Researcher: What surface does the binder cover? The target is a thermonuclease family protein from Bacillaceae.

Target: MFQPTINGEKRKIRLLMVDTPEMNYNKGGAQPYAEQAKEYTINLLTEAKKVEAVFDVGPETDKYDRLLAYVFVDGVLLQESLLKEGLAIVRYIHKPNNTFEDAFRDI

Starting binder: MTLKEILKEFGKEMGVEVKEAETEEEYNRVFAEAARKAGKKVKASNLVLVMFKFPKYNELLRAQGKIGKAFRKIVFTKEDLNLKKSDV

Modeller: It covers an exposed strand edge around target A53 and F55, a hydrophobic patch around target F100, and the region where the target's N-terminal loop meets the helix carrying I42. All structures and binding effects here are computed estimates that only experiments could confirm.

Researcher: Is R72→Y in the binder predicted to be harmful or helpful to the complex?

Modeller: Helpful. This strand position gives up a salt bridge to target E60 but keeps its backbone hydrogen bond and packing with target F55. An aromatic ring may suit that neighbour better, though the pose also shifts, bringing binder M1 against target L77, E80 and A103. This mutant becomes the incumbent.

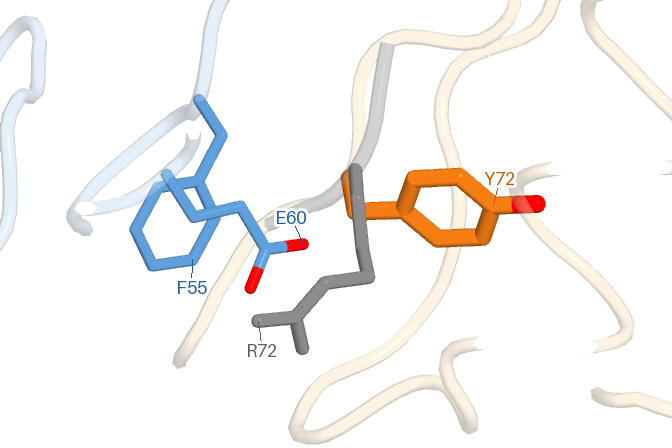
R72→Y beside target F55 and E60, with the old side chain gray, the new one orange and target residues blue. Here and below, any dashes link polar atoms that lie close in one sampled model; the text goes by what most predictions agree on, which may be fewer bonds.

Researcher: Say whether A70→L raises predicted binding.

Modeller: It doesn't; it lowers it. The loop alanine grazes target V57, whereas leucine finds no lasting contact. The extra bulk apparently buys no packing.

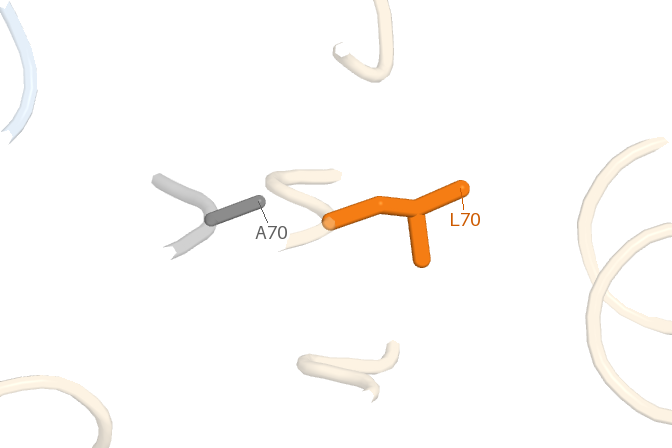
A70→L, with no target residue near enough to draw.

Researcher: What happens to modelled affinity when K84→L is introduced?

Modeller: It falls sharply, and the binder has no reliable placement. The loop lysine only brushes target I42, so its contacts don't explain so large a loss.

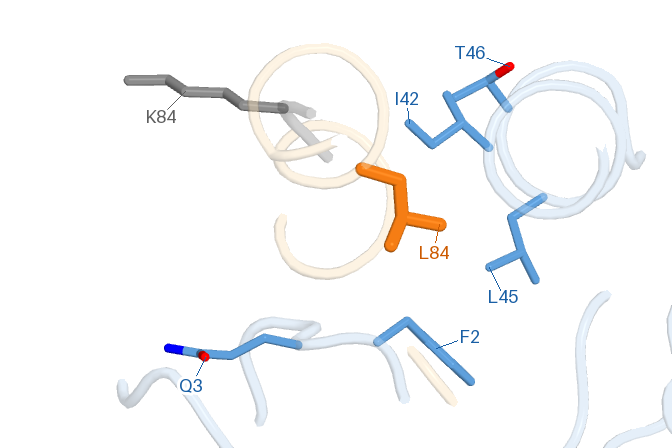
K84→L laid onto the earlier pose, near target F2, Q3, I42, L45 and T46.

Researcher: Is F76→Y expected to increase affinity?

Modeller: No; a large decrease is expected, with no convincing complex. Binder F76 reaches from a loop into a mostly hydrophobic pocket formed by target P4, I6, I13, V51, E52 and A53. An added hydroxyl would plausibly be crowded there, or buried without a partner.

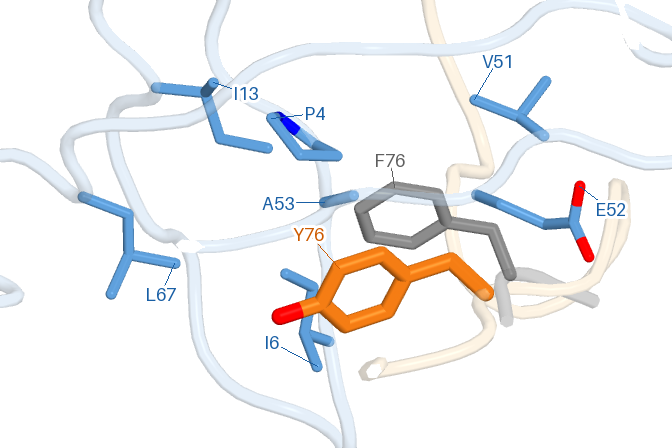
F76→Y among target P4, I6, I13, V51, E52, A53 and L67.

Researcher: Would R36→Q + V48→T + I74→Y be a predicted step backward?

Modeller: Yes, binding worsens. Helix positions 36 and 48 make no stable contact before or after. On the strand, residue 74 keeps its backbone bond to target A53, but its packing moves from target F55 to I6. That may be a poor trade, though no change is isolated.

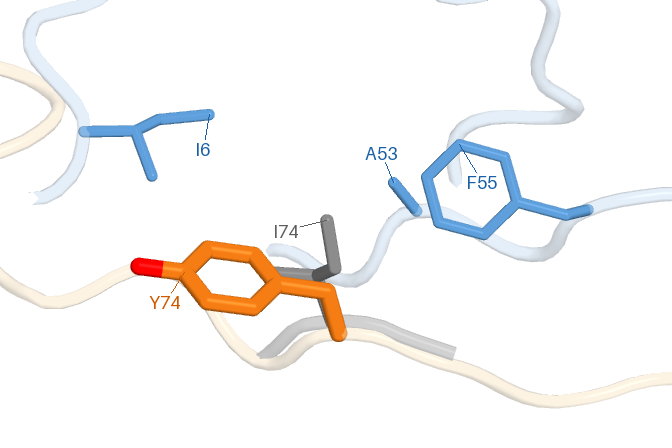
I74→Y near target I6, A53 and F55.

Researcher: Does F10→H help or harm the modelled complex?

Modeller: It harms it badly, leaving the pose uncertain. F10, in the binder's first helix, rests on target T99 and F100. Smaller, more polar histidine probably covers that patch poorly, and might also disturb the binder's fold.

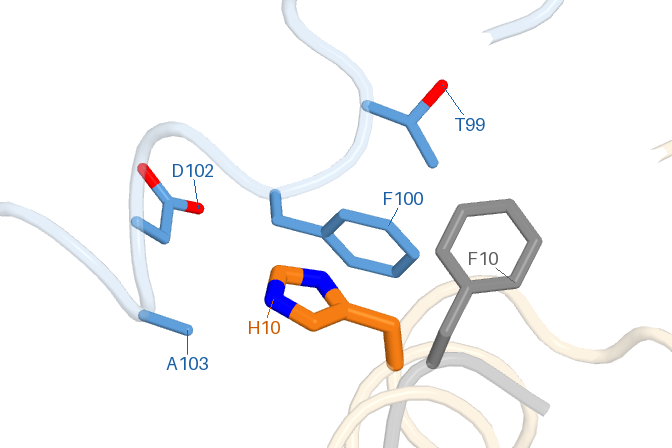
F10→H near target T99, F100, D102 and A103.

Researcher: Say whether D87→R strengthens binding in the predictions.

Modeller: It doesn't; it weakens it. In the binder's tail, aspartate forms a salt bridge with target K10 and a backbone bond with target Q3. Arginine loses both and pairs with target E39 instead, which seems insufficient compensation.

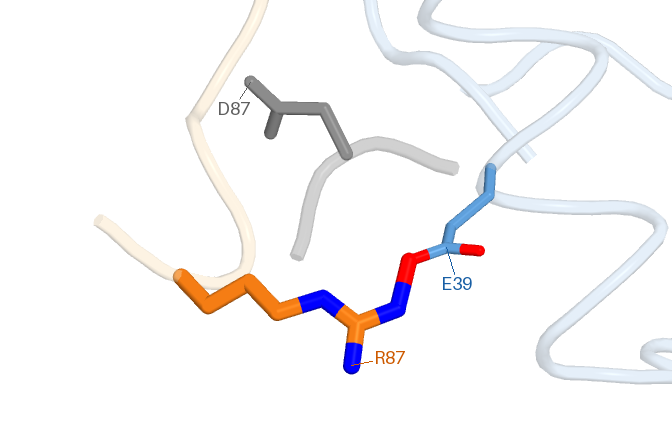
D87→R near target E39, with the old binder laid onto the new pose.

Researcher: What does A44→P + V48→T + V88→I do to computed affinity?

Modeller: Affinity drops steeply, and no dependable pose emerges. Positions 44 and 48 have no firm contact in the incumbent, while V88 lies against target K38, T41 and I42. Proline could distort the third helix, or isoleucine could crowd the tail; the effects can't be separated.

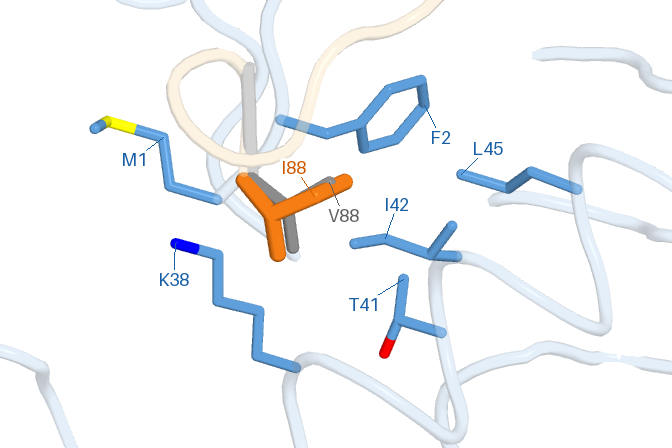
V88→I near target M1, F2, K38, T41, I42 and L45.

Researcher: Is M1→D expected to increase affinity?

Modeller: No; a large decrease is expected, and the placement becomes doubtful. The binder's first residue hydrogen-bonds through its backbone to target L77 and E80, and nestles against target A103 and I107. Aspartate probably loses that hydrophobic fit while bringing negative charge near E80.

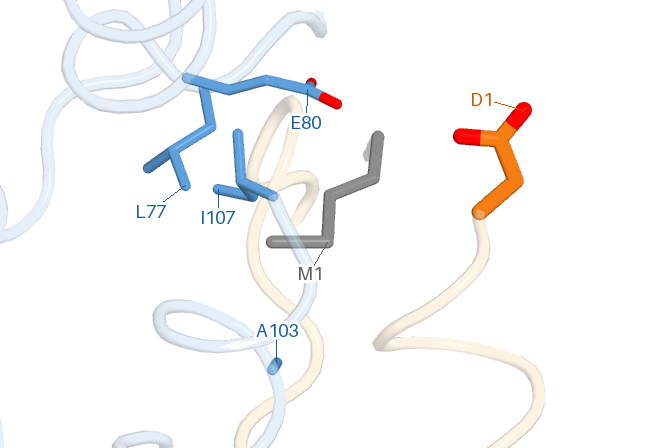
M1→D laid onto the earlier pose, near target L77, E80, A103 and I107.

Researcher: Would P55→V + K85→E + S86→E set predicted binding back?

Modeller: No, it is a big step forward. In the third helix, V55 reaches target V54, where proline had no lasting contact; valine also restores a backbone NH, which may steady the helix. In the tail, E85 loses lysine's salt bridge to target E39 but keeps the backbone bond to target K38 and packing on K38 and I42. Residue 86 stays peripheral.

The pose shifts: binder M1 loses its hold on target L77, E80 and A103, while binder A32 and R36 meet target V57, and R36 bonds to the backbone of target P96. No single change can take the credit, and all three carry forward in the new incumbent.

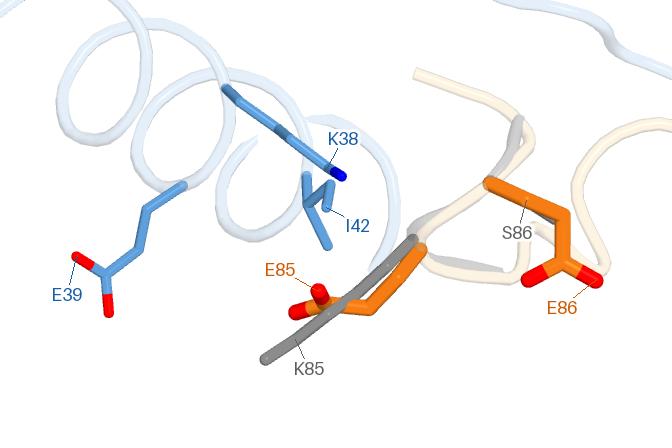
K85→E + S86→E near target K38, E39 and I42.

Researcher: Is F52→R + A70→E + F76→W harmful or helpful, as modelled?

Modeller: Harmful. Binder R52, in the third helix, keeps contact with target F72 and adds a salt bridge to target E52 and a hydrogen bond to the backbone of target G75. Binder E70 still touches target V57. W76 occupies the pocket but loses target E52, and binder D80 lets go of target T5. The larger ring may displace that loop, though the other changes could be responsible.

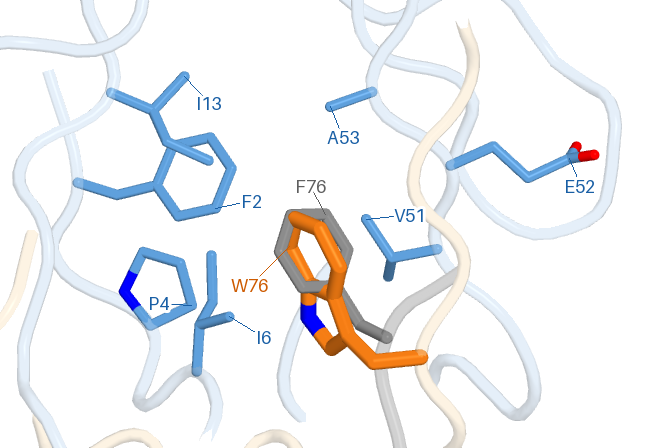
F76→W among target F2, P4, I6, I13, V51, E52 and A53.

Researcher: Say whether V42→F + L47→F + E79→H raises computed binding.

Modeller: It doesn't; it lowers it. Loop residue 42 leaves target F100 and merely skims A103. Helix residue 47 keeps target L77, F100, A103 and F104 and gains I107, which binder A44 loses. Loop residue 79 remains marginal. The larger rings seem to rearrange the packing without improving it.

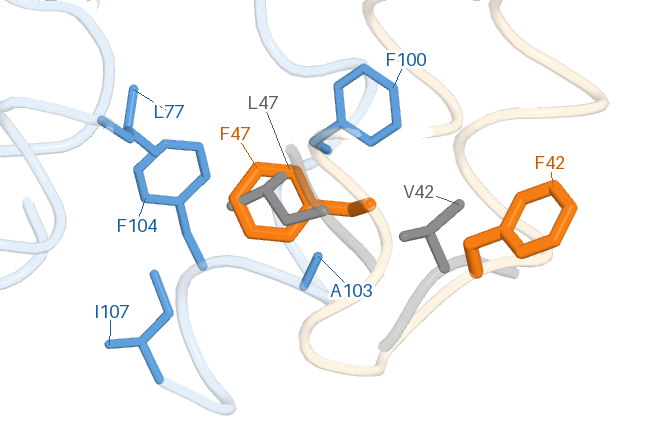
L47→F + V42→F near target L77, F100, A103, F104 and I107.

Researcher: What happens to predicted affinity with G39→Y + F71→T + Y72→F?

Modeller: It falls a long way. Y39, in the second helix, gains packing on target A103 and a hydrogen bond to target D106. But binder F71 spans target V54, D56, V57, T99 and F100 and pairs with the target's backbone, whereas threonine hardly makes contact. Binder F72 keeps its backbone bond to target F55 without the packing, and binder R36 leaves target V57 and P96. Losing the ring at 71 is a plausible but unproven cause.

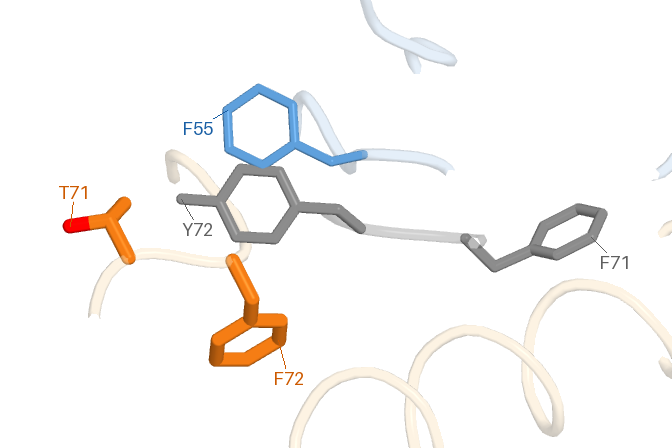
F71→T + Y72→F near target F55, with the old binder laid onto the new pose.

Researcher: Is K40→L + F54→A + V88→E expected to increase affinity?

Modeller: No; a decrease is expected. Helix residue 40 gains a backbone bond to target T99, but helix residue 54 loses its packing on target F100. E88 gives up valine's seat on target K38, T41 and I42, and binder E85 and D87 lose backbone bonds. Either loss of hydrophobic contact could contribute.

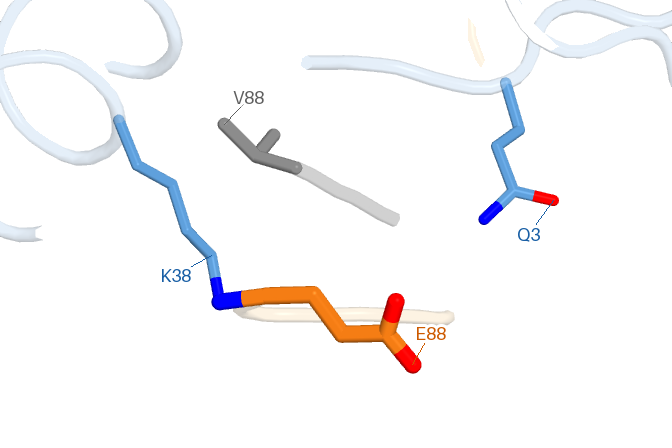
V88→E near target Q3 and K38, with the old binder laid onto the new pose.

Researcher: Would F71→Y + D80→A + L81→F be a step backward in the predictions?

Modeller: Yes, a large one, with no trustworthy pose. All three sit at the interface: F71 between the target's strand and F100, D80 against target T5, and L81 against target V51. A buried hydroxyl, lost loop packing or crowding could each be to blame.

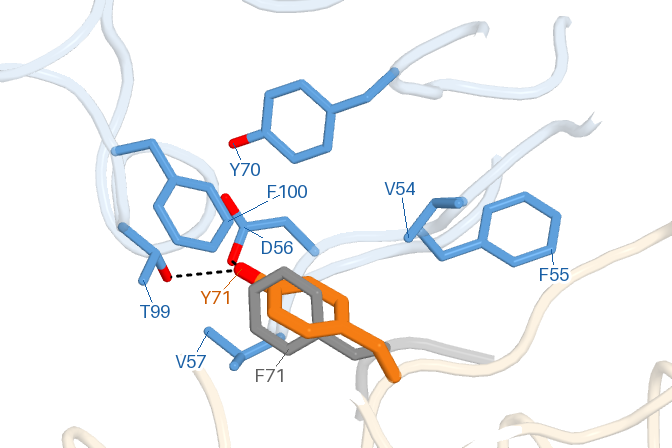
F71→Y among target V54, F55, D56, V57, Y70, T99 and F100.

Researcher: Is Y72→F alone predicted to be harmful or helpful?

Modeller: Neither; roughly neutral, so the incumbent stays. Both residues keep the backbone bond and packing with target F55, suggesting the hydroxyl is dispensable. This also points to G39→Y or F71→T as the likelier trouble in the earlier mutant containing Y72→F.

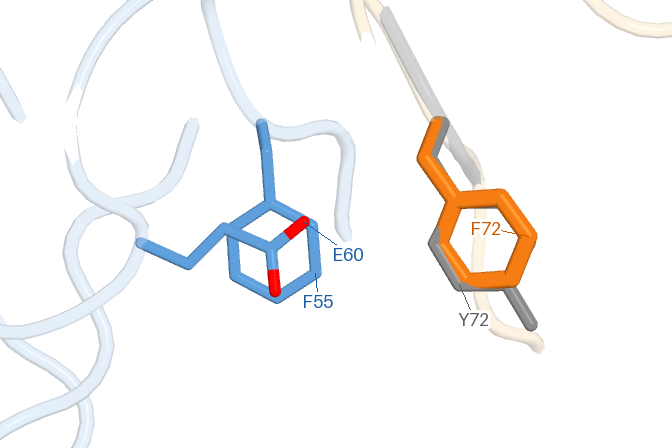
Y72→F beside target F55 and E60.

Researcher: Which design is best overall?

Modeller: The one carrying P55→V + R72→Y + K85→E + S86→E. It is predicted to bind far better than the start, with a confidently modelled interface.

Final binder: MTLKEILKEFGKEMGVEVKEAETEEEYNRVFAEAARKAGKKVKASNLVLVMFKFVKYNELLRAQGKIGKAFYKIVFTKEDLNLKEEDV

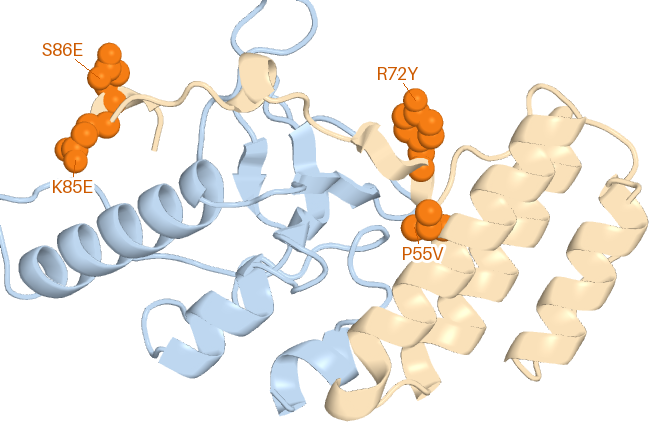
The final complex, with the target pale blue, the binder pale orange and side chains that differ from the start as orange spheres.

Researcher: What does this target want from a binder?

Modeller: The predictions favor a strand, binder 71 to 74, paired with the target's backbone around A53 and F55. They favor phenylalanine in the pocket at 76, either tyrosine or phenylalanine at 72 and, on less direct evidence, phenylalanine at 71. Hydrophobic binder residues V42, L47, M51 and F54 cover target F100, while the tail uses acidic D87 against target K10 and compact V88 against target I42. V55, E85 and E86 are favored as a set.

The predictions argue against a hydroxyl at 76, positive charge at 87 and leucine at 70 or 84, and in the earlier pose against aspartate at 1 or histidine at 10. Extra bulk or a new salt bridge is no assurance of stronger predicted binding, especially when existing packing or backbone pairing is lost.